Interviewer: The target is cysteine-rich DPF motif domain-containing protein 1 from Cicadellinae, a group of leafhoppers, and the chain we have may be only one domain of it. The starting binder is a nanobody of 122 residues.
Target sequence: MSEKSSAEVETRPEFQCTVCGLSEIYDYKGKQPPFSKLINLANECYIMKDPFSPPKRGQFLVLGSDCVLCRKPFCQGADCSFYYIDFYCLQCALKNIGLFPSQLHEILCKRKK
Starting nanobody sequence: DVQLVESGGGSVQAGGSLRLSCAASGRISDADEAAWFRQAPGKEREFVVAIKLSDGSASYADSVKGRFTISVDNAKDTVYLQMNSLKPEDTAVYYCAARRFDRRHYRYLHYWGLGTQVTVSS

Predicted structure:
Amino acid sequence: MSEKSSAEVETRPEFQCTVCGLSEIYDYKGKQPPFSKLINLANECYIMKDPFSPPKRGQFLVLGSDCVLCRKPFCQGADCSFYYIDFYCLQCALKNIGLFPSQLHEILCKRKK
Amino acid sequence: DVQLVESGGGSVQAGGSLRLSCAASGRISDADEAAWFRQAPGKEREFVVAIKLSDGSASYADSVKGRFTISVDNAKDTVYLQMNSLKPEDTAVYYCAARRFDRRHYRYLHYWGLGTQVTVSS
């Protein structure tokens, strides 16, 4: 609460995963951050400066992306996302399971918590 | 799930020392890294030091090298910052932080304390 107001909150928007609710302030949203891996550069992502990086390293962390169906932000982990051609938040993937090949249905249903 | 509470702040004259403590509500050993940050009035939050809990290696900001030491007591779930040879420019609110890699969400979870005031008078 007060930590967010005293941190970099003054000018920076917040990423909040629509699946798990975890939130962080991010520094960049897009495809071409300075130090992201190629796969992250191919997809729009929410990226934060790594707060635990000494000033000289300048490292970044990927927080997540937007769901292609609901367009809401979500984390990249298996509890929050499902990848098939595009990234889907887990809720949208489960609701739209018919978009995926039948052999992926068992895997997707096992991720339900 | 970790909650962090700092203590040990206060007022001290230049050249003095303070030891900050950061008590974790969960097991600090479950974290990957712990760190201290500080923020002076009207300035952005500044990195002070981080320590990797796996091997004890620490990285210090240049402005505090040789004066500040981070340590961890896993038995007490507490992170310490020993601050020696304090200068007026060290005056700030000091924040304890920790992070853990959450494999299920494939991201770091960051935990921040509420801060403790350190005031160094000349």
């Amino acid at each position: 609460m007060s930590e967010k107001s005293s941190a970099e909150v003054e000018t920076r928007p917040e990423f909040q995963c629509t699946v798990c609710g975890l939130s962080e302030i991010y520094d960049y949203k897009g495809k071409q951050p300075p130090f992201s891996k190629l796969i992250n550069l191919a997809n729009e992502c929410y990226i934060m400066k790594d707060p635990f990086s000494p000033p000289k390293r300048g490292q970044f962390l990927v927080l997540g992306s937007d769901c292609v169906l609901c367009r809401k932000p979500f984390c990249q982990g298996a509890d929050c996302s499902f990848y098939y051609i595009d990234f889907y938040c887990l809720q949208c993937a489960l609701k739209n399971i018919g978009l995926f090949p039948s052999q992926l249905h068992e895997i997707l249903c096992k991720r339900k918590k | 799930d970790v909650q962090l509470v700092e203590s040990g702040g206060g007022s001290v004259q230049a050249g003095g020392s303070l030891r900050l403590s950061c008590a974790a509500s969960g097991r600090i050993s479950d974290a990957d890294e712990a760190a201290w940050f500080r923020q002076a009035p009207g300035k952005e939050r500044e990195f002070v030091v981080a320590i990797k809990l796996s091997d004890g290696s620490a990285s210090y900001a240049d402005s505090v090298k040789g004066r500040f030491t981070i340590s961890v007591d896993n038995a007490k779930d507490t992170v310490y910052l020993q601050m020696n040879s304090l200068k007026p420019e060290d005056t700030a609110v000091y924040y304890c932080a920790a992070r853990r890699f959450d494999r299920r969400h494939y991201r770091y979870l960051h935990y921040w304390g509420l801060g403790t005031q350190v005031t160094v008078s000349s």
Where on the target does the nanobody sit?

Designer: Mostly on two loops. One runs from Asp50 to Arg57 and opens with the Asp-Pro-Phe of the protein's name; the other spans Gln76 to Asp79. Strand residues Leu22, Leu61 and Ser81 and helix residue Arg111 complete the site. On the nanobody, CDR3 reaches both loops, while CDR1 and part of the framework gather around target Phe52. Residue numbers simply count along each chain, not by an antibody scheme. Every structure and every outcome we discuss is a model's prediction; none is an experimental result.

Interviewer: Take a double mutant first, both mutations in CDR3: Arg99 to Tyr and Arg107 to Leu. How does it compare with the starting design?

Designer: It scores far below it, so the starting design remains the current lead. Arg99 forms a salt bridge with target Asp50 and lies against Phe52, while Arg107 rests on Leu22 and Cys75. In the mutant, the model can no longer place the nanobody with confidence. Tyrosine has no positive charge to offer Asp50, which may contribute, but the pair can't be separated here.

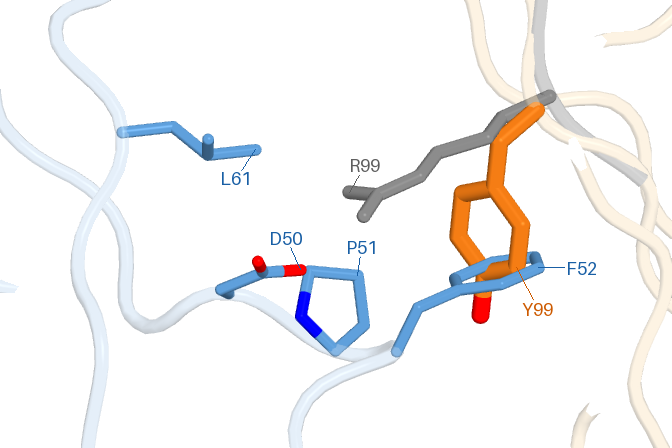
Arg99 to Tyr laid onto the starting pose, with the old side chain gray, the new one orange, and target residues Asp50, Pro51, Phe52 and Leu61 blue. Throughout, dashed lines are the polar contacts of just the one model drawn; only those that persist from model to model count as bonds in the text.

Interviewer: Further along CDR3, another double mutant has His105 to Lys and Tyr106 to Ser.

Designer: Predicted binding is improved, and both mutations are carried forward in the new current lead. His105 touches target Cys20 and Cys80 and makes a backbone-to-backbone hydrogen bond with Gly77. Lys105 keeps that bond and now sits against Cys20 and Leu22. Position 106 only grazes the Gln76 loop, as tyrosine or as serine. These contacts don't clearly explain the gain, and it can't be assigned to either mutation.

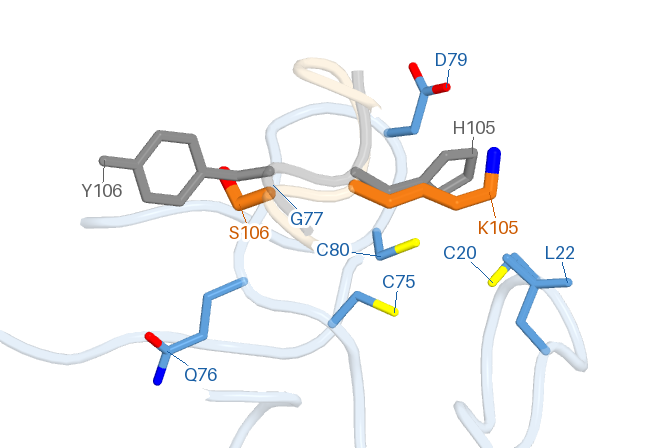
His105 to Lys and Tyr106 to Ser, shown with target residues including Cys20, Leu22, Gln76, Gly77 and Cys80.

Interviewer: Now CDR2, where Ala50 to Leu is the only mutation.

Designer: This mutant comes out ahead in the prediction and becomes the current lead. Ala50 merely brushes target Phe52, whereas Leu50 makes firm contact with it. The larger nonpolar side chain probably suits that aromatic ring better. There is a cost elsewhere: Phe47 moves off Phe52, and Arg104 loses its backbone hydrogen bond with Asp79, though not its salt bridge.

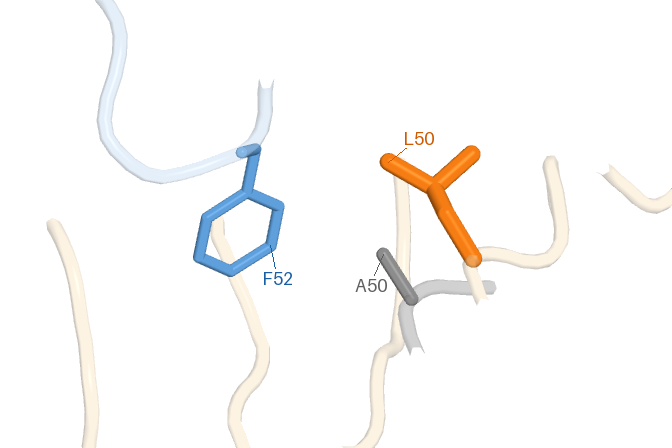
Ala50 to Leu beside target residue Phe52.

Interviewer: Back in CDR3, what about Arg103 to Tyr together with Ser106 to Gly?

Designer: The calculation strongly disfavors it, and the current lead stands. Arg103 has no steady partner on the target, and Tyr103 only skims Gly77 and Ala78. Ser106 has been resting on Gln76; Gly106, with no side chain, gives up most of that. Yet Arg104 regains contacts with Asp79, so the contacts alone don't account for so large a loss, and the two mutations can't be told apart.

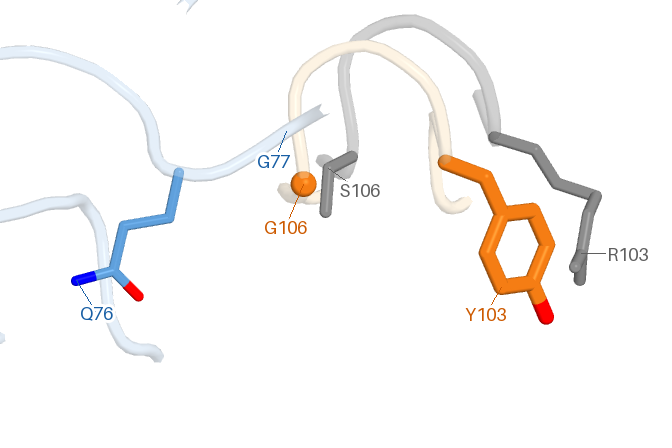
Arg103 to Tyr and Ser106 to Gly, near target residues Gln76 and Gly77.

Interviewer: And Arg104, next door? Consider Arg104 to Asp.

Designer: A large predicted loss, so the mutation is dropped. Arg104 holds a salt bridge with target Asp79 and a backbone hydrogen bond with Ala78. With aspartate there, the model finds no placement it trusts. The likely reason is charge: an acid facing Asp79 swaps attraction for repulsion.

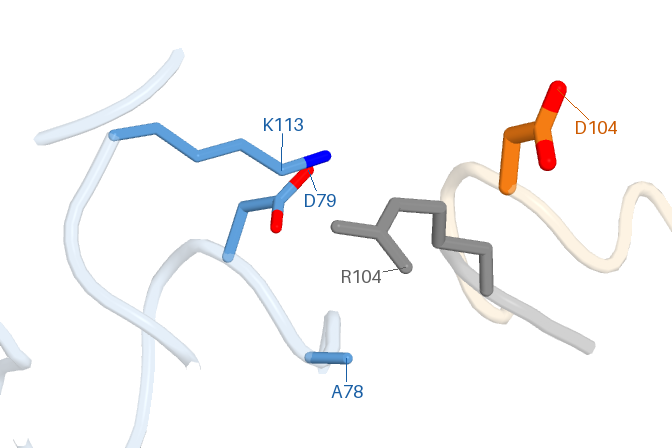
Arg104 to Asp laid onto the earlier pose, with target residues Ala78, Asp79 and Lys113.

Interviewer: In CDR1, Glu33 lies against target Phe52. What does Glu33 to Val do?

Designer: It falls far behind the current lead, which is kept. The confident pose disappears along with the Phe52 contact. That isn't obvious from the contact itself, since a nonpolar valine might be expected to tolerate a phenylalanine. The contacts leave this one unexplained.

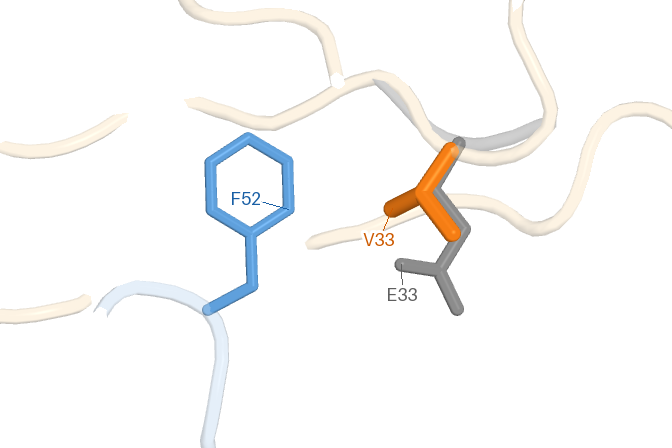
Glu33 to Val laid onto the earlier pose, beside target residue Phe52.

Interviewer: Tyr108 in CDR3 sits on target Leu61. Suppose the mutation is Tyr108 to Ser.

Designer: Predicted binding is sharply reduced, and tyrosine stays in the current lead. Tyr108 covers Leu61 with an aromatic ring. Serine is small and polar and probably can't replace that surface; the model loses its confident pose.

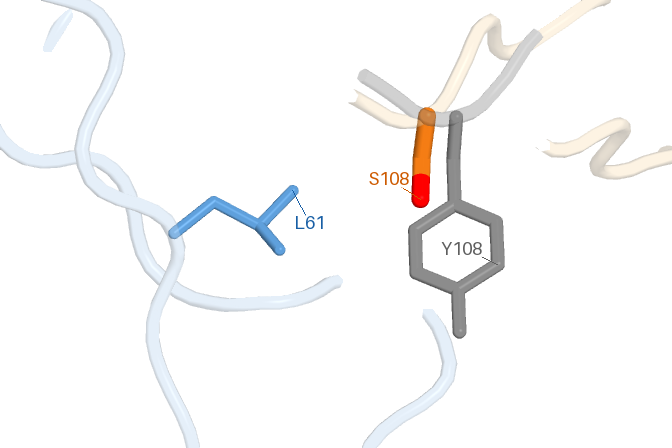
Tyr108 to Ser, near target residue Leu61.

Interviewer: Leu50 is now part of the current lead. Would an aromatic side chain do there, as in Leu50 to Phe?

Designer: This mutant scores far below the lead, so Leu50 is retained. Leucine holds on to target Phe52, but Phe50 has no steady contact with the target at all. Both side chains are nonpolar, so the bulk of the ring is a plausible culprit.

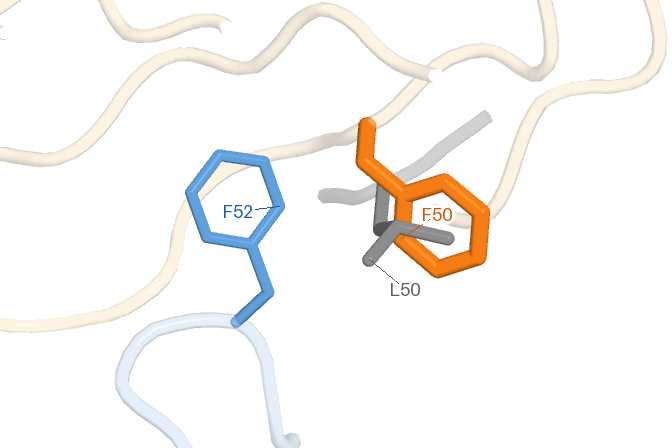
Leu50 to Phe, beside target residue Phe52.

Interviewer: Return to position 108, this time with Tyr108 to Lys.

Designer: Again the calculation disfavors it by a wide margin, and the current lead is unchanged. The contact with Leu61 goes, as does confidence in the pose. Lysine is long enough to reach, but it is charged and has no ring, which probably suits a leucine poorly.

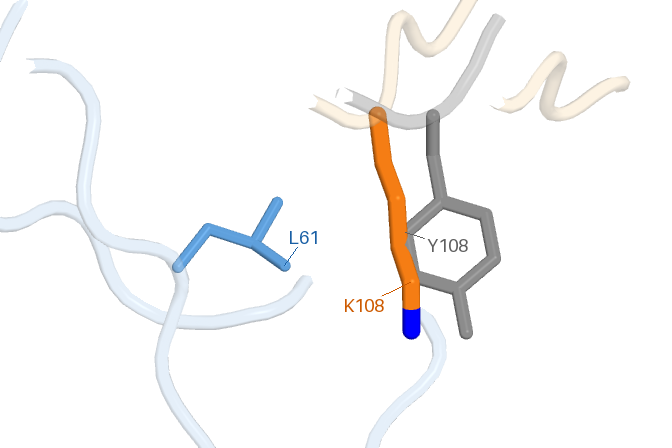
Tyr108 to Lys, near target residue Leu61.

Interviewer: Arg107 to Leu appeared earlier as half of a pair. How does it do alone?

Designer: Far worse than the current lead, so Arg107 stays. The mutation is enough by itself for a large predicted loss, although Arg99 to Tyr remains untested on its own. Arg107 lies on target Leu22, where a leucine looks chemically reasonable, yet the model has no confident pose for it. The contacts don't say why.

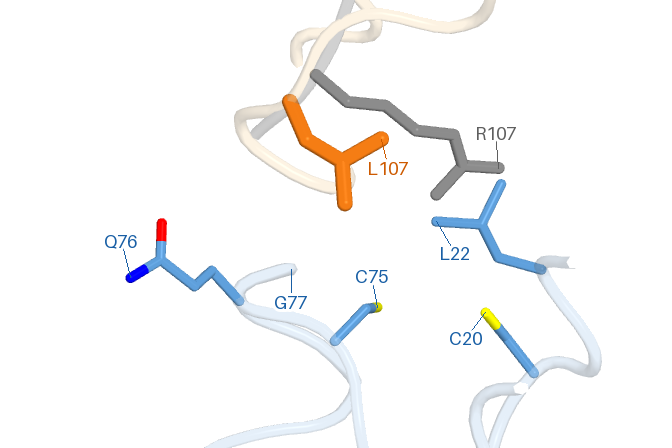
Arg107 to Leu, shown with target residues including Cys20, Leu22, Cys75 and Gln76.

Interviewer: And a small polar residue at the same place, Arg107 to Ser?

Designer: That mutant also lands well behind in the prediction, and it is set aside. Contact with Leu22 is lost with the pose. Serine is much shorter than arginine and uncharged, but since leucine fails too, reach toward Leu22 may not be the whole story.

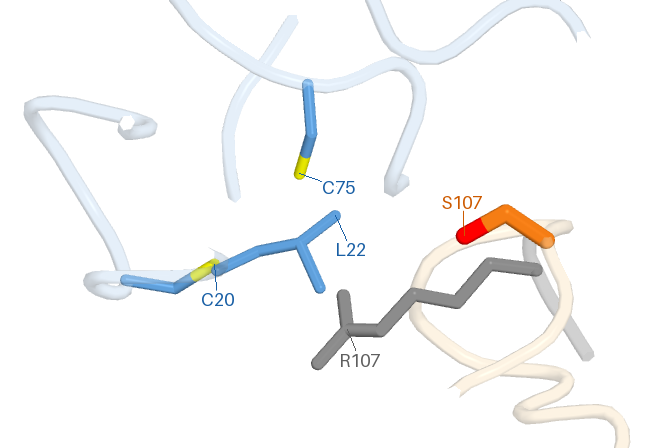
Arg107 to Ser, near target residues Cys20, Leu22 and Cys75.

Interviewer: Position 106 is serine in the current lead. What happens with Ser106 to Arg?

Designer: The calculation favors it, and this mutant is the new current lead. Ser106 only rests on target Gln76. Arg106 keeps that contact, adds one with Ala78, and its side chain hydrogen-bonds to the backbone of Gln76. The longer, polar side chain plausibly earns the gain through these additions, even with the like charge of target Arg111 close by.

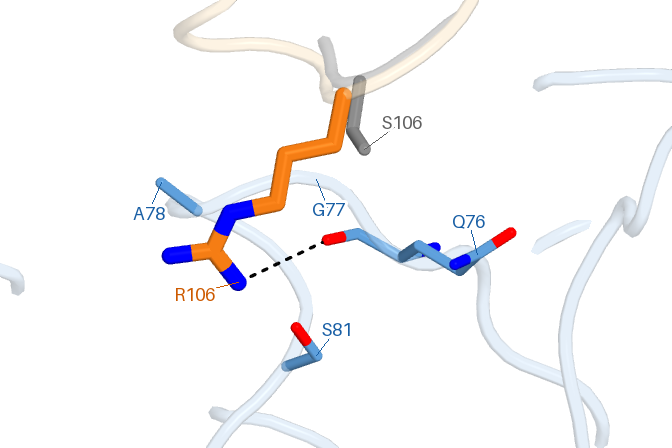
Ser106 to Arg, with target residues Gln76, Gly77, Ala78 and Ser81.

Interviewer: Next, a pair: Ala98 to Met and Arg106 to Leu.

Designer: A large predicted loss; neither mutation is kept. Residue 98 grazes target Phe52 both before and after. Leu106 still touches Gln76 but drops the hydrogen bond and the Ala78 contact, as expected of a side chain that can't hydrogen-bond. That may be part of the loss, though the pair doesn't show how much belongs to each mutation.

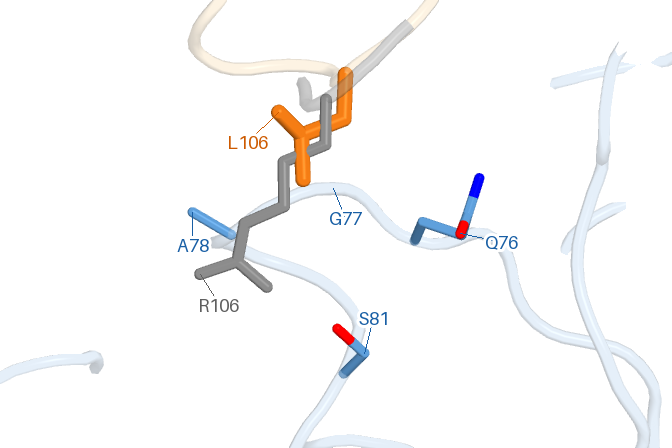
Arg106 to Leu, with target residues Gln76, Gly77, Ala78 and Ser81.

Interviewer: Position 108 once more, with Tyr108 to Phe.

Designer: Predicted binding is essentially unchanged. With no advantage to claim, the mutant doesn't replace the current lead. Phe108 sits on target Leu61 just as Tyr108 does. The ring seems to be what counts, and the hydroxyl appears dispensable.

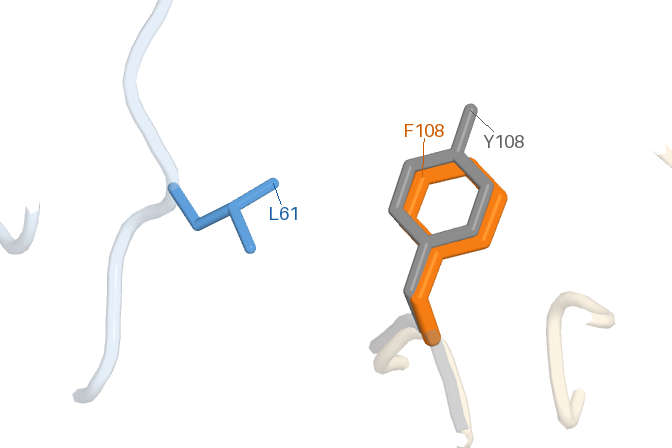
Tyr108 to Phe, beside target residue Leu61.

Interviewer: Ala35, in CDR1, also touches target Phe52. Try Ala35 to Leu.

Designer: It ranks far below the current lead, and alanine remains. The model loses its confident pose. Leucine is nonpolar like alanine but considerably larger, so there may simply be too little room.

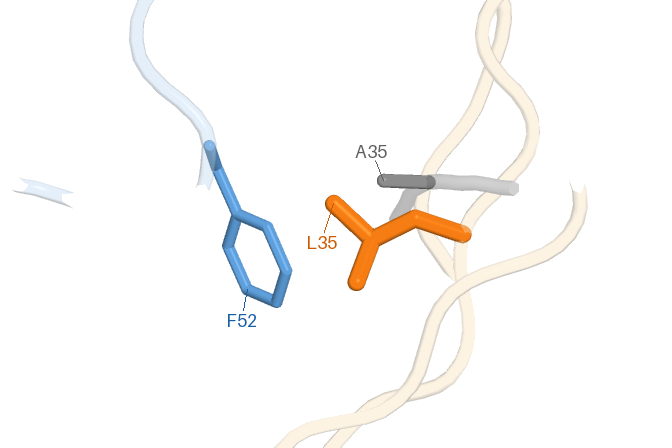
Ala35 to Leu, near target residue Phe52.

Interviewer: What if the larger residue is polar, Ala35 to Gln?

Designer: The prediction is just as discouraging: a steep drop, no confident pose, and no change of lead. Glutamine shares its extra size with leucine, so bulk at position 35 is the explanation that fits both mutants.

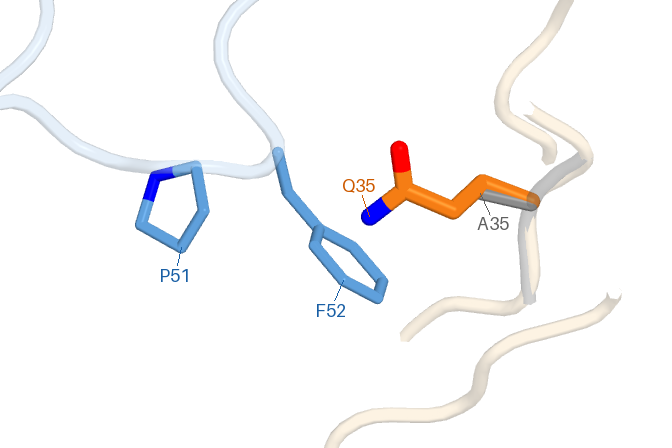
Ala35 to Gln laid onto the earlier pose, with target residues Pro51 and Phe52.

Interviewer: Arg107 to Lys keeps the positive charge. Does that matter?

Designer: Not enough to help: the mutant is far behind, and Arg107 stays in the current lead. Here too the contact with target Leu22 and the confident pose are lost. Positive charge alone evidently doesn't satisfy the model, and the contacts don't reveal what arginine supplies that lysine lacks.

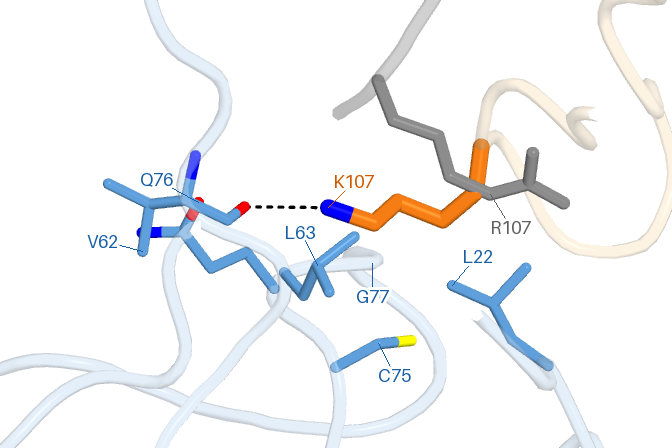
Arg107 to Lys, shown with target residues including Leu22, Val62, Cys75 and Gln76.

Interviewer: Consider Arg106 to Ala, with nothing else altered.

Designer: Predicted binding is reduced, clearly but less drastically than in most of the failed mutants. Arg106 is kept. Ala106 still touches target Gln76 but loses the hydrogen bond and the Ala78 contact, which a short nonpolar side chain can't be expected to maintain. The salt bridge between binder Asp62 and target Lys56 also vanishes, so the loss may not be wholly local.

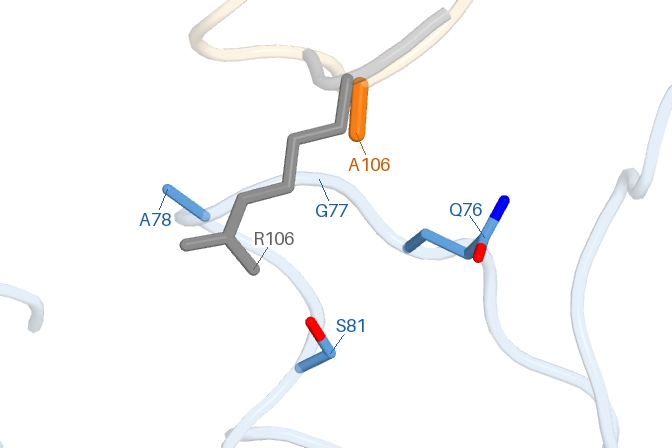
Arg106 to Ala, with target residues Gln76, Gly77, Ala78 and Ser81.

Interviewer: Ala97, at the start of CDR3, is another residue against target Phe52. What does Ala97 to Arg do?

Designer: The calculation rejects it heavily, and alanine is kept. The small side chain's contact with Phe52 gives way to a mutant with no confident pose. Arginine brings both bulk and charge to the spot, and either could be to blame.

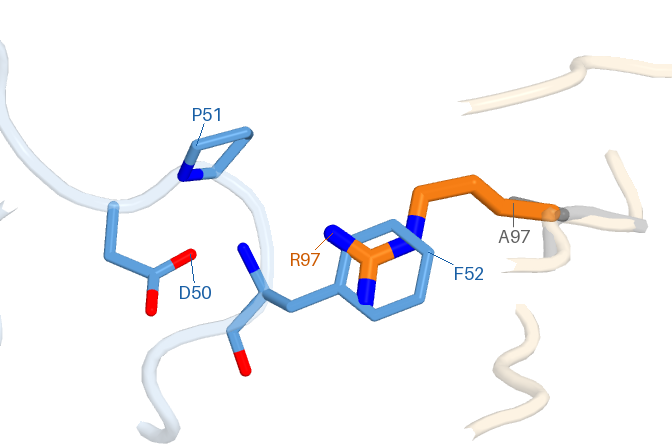
Ala97 to Arg laid onto the earlier pose, with target residues Asp50, Pro51 and Phe52.

Interviewer: Which design stands at the end?

Designer: The one carrying Ala50 to Leu, His105 to Lys and, at position 106, arginine in place of the original tyrosine. It scores far above the starting design, and its modelled interface is confident, though whether it really binds is unknown.
Final nanobody sequence: DVQLVESGGGSVQAGGSLRLSCAASGRISDADEAAWFRQAPGKEREFVVLIKLSDGSASYADSVKGRFTISVDNAKDTVYLQMNSLKPEDTAVYYCAARRFDRRKRRYLHYWGLGTQVTVSS

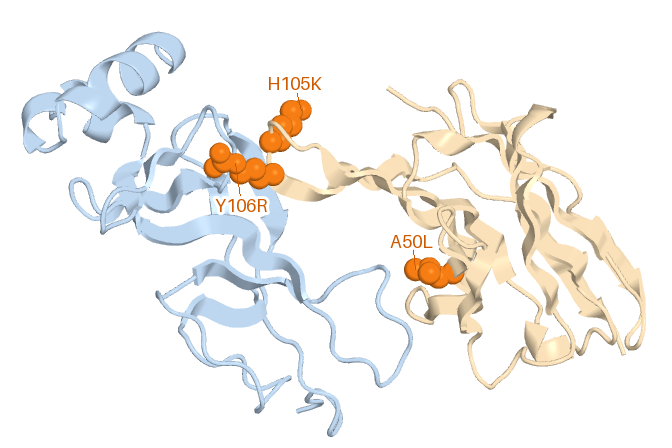
The whole final complex, with the target pale blue, the nanobody pale orange, and the side chains that differ from the start as orange spheres.

Interviewer: So what does this target want from a binder?

Designer: The predictions favor a close, mostly nonpolar setting for target Phe52. Position 50 does best with leucine; alanine gives less contact and phenylalanine loses it. Position 35 should stay small, since both larger residues fail. Alanine also looks right at 97, though only arginine has been tried there. Glu33 is worth keeping, for reasons the contacts don't show.

Around the Gln76 to Asp79 loop, the predictions favor a positive charge at 104 to pair with Asp79, and an acid there is best avoided. At 106, a long side chain that can hydrogen-bond to the backbone of Gln76 is preferred: arginine comes out ahead of serine and alanine, while glycine and leucine did badly only alongside other mutations. Lysine at 105 arrived with a partner, so its own share is uncertain.

Leu61 calls for an aromatic ring at 108, with tyrosine and phenylalanine equivalent and serine and lysine poor. Position 107, over Leu22, should remain arginine: leucine, serine and lysine all fail, and none of the simple explanations covers all three. Arg99 is sensibly kept for its salt bridge with Asp50, but that advice is tentative, because its only replacement was tested together with a harmful change at 107.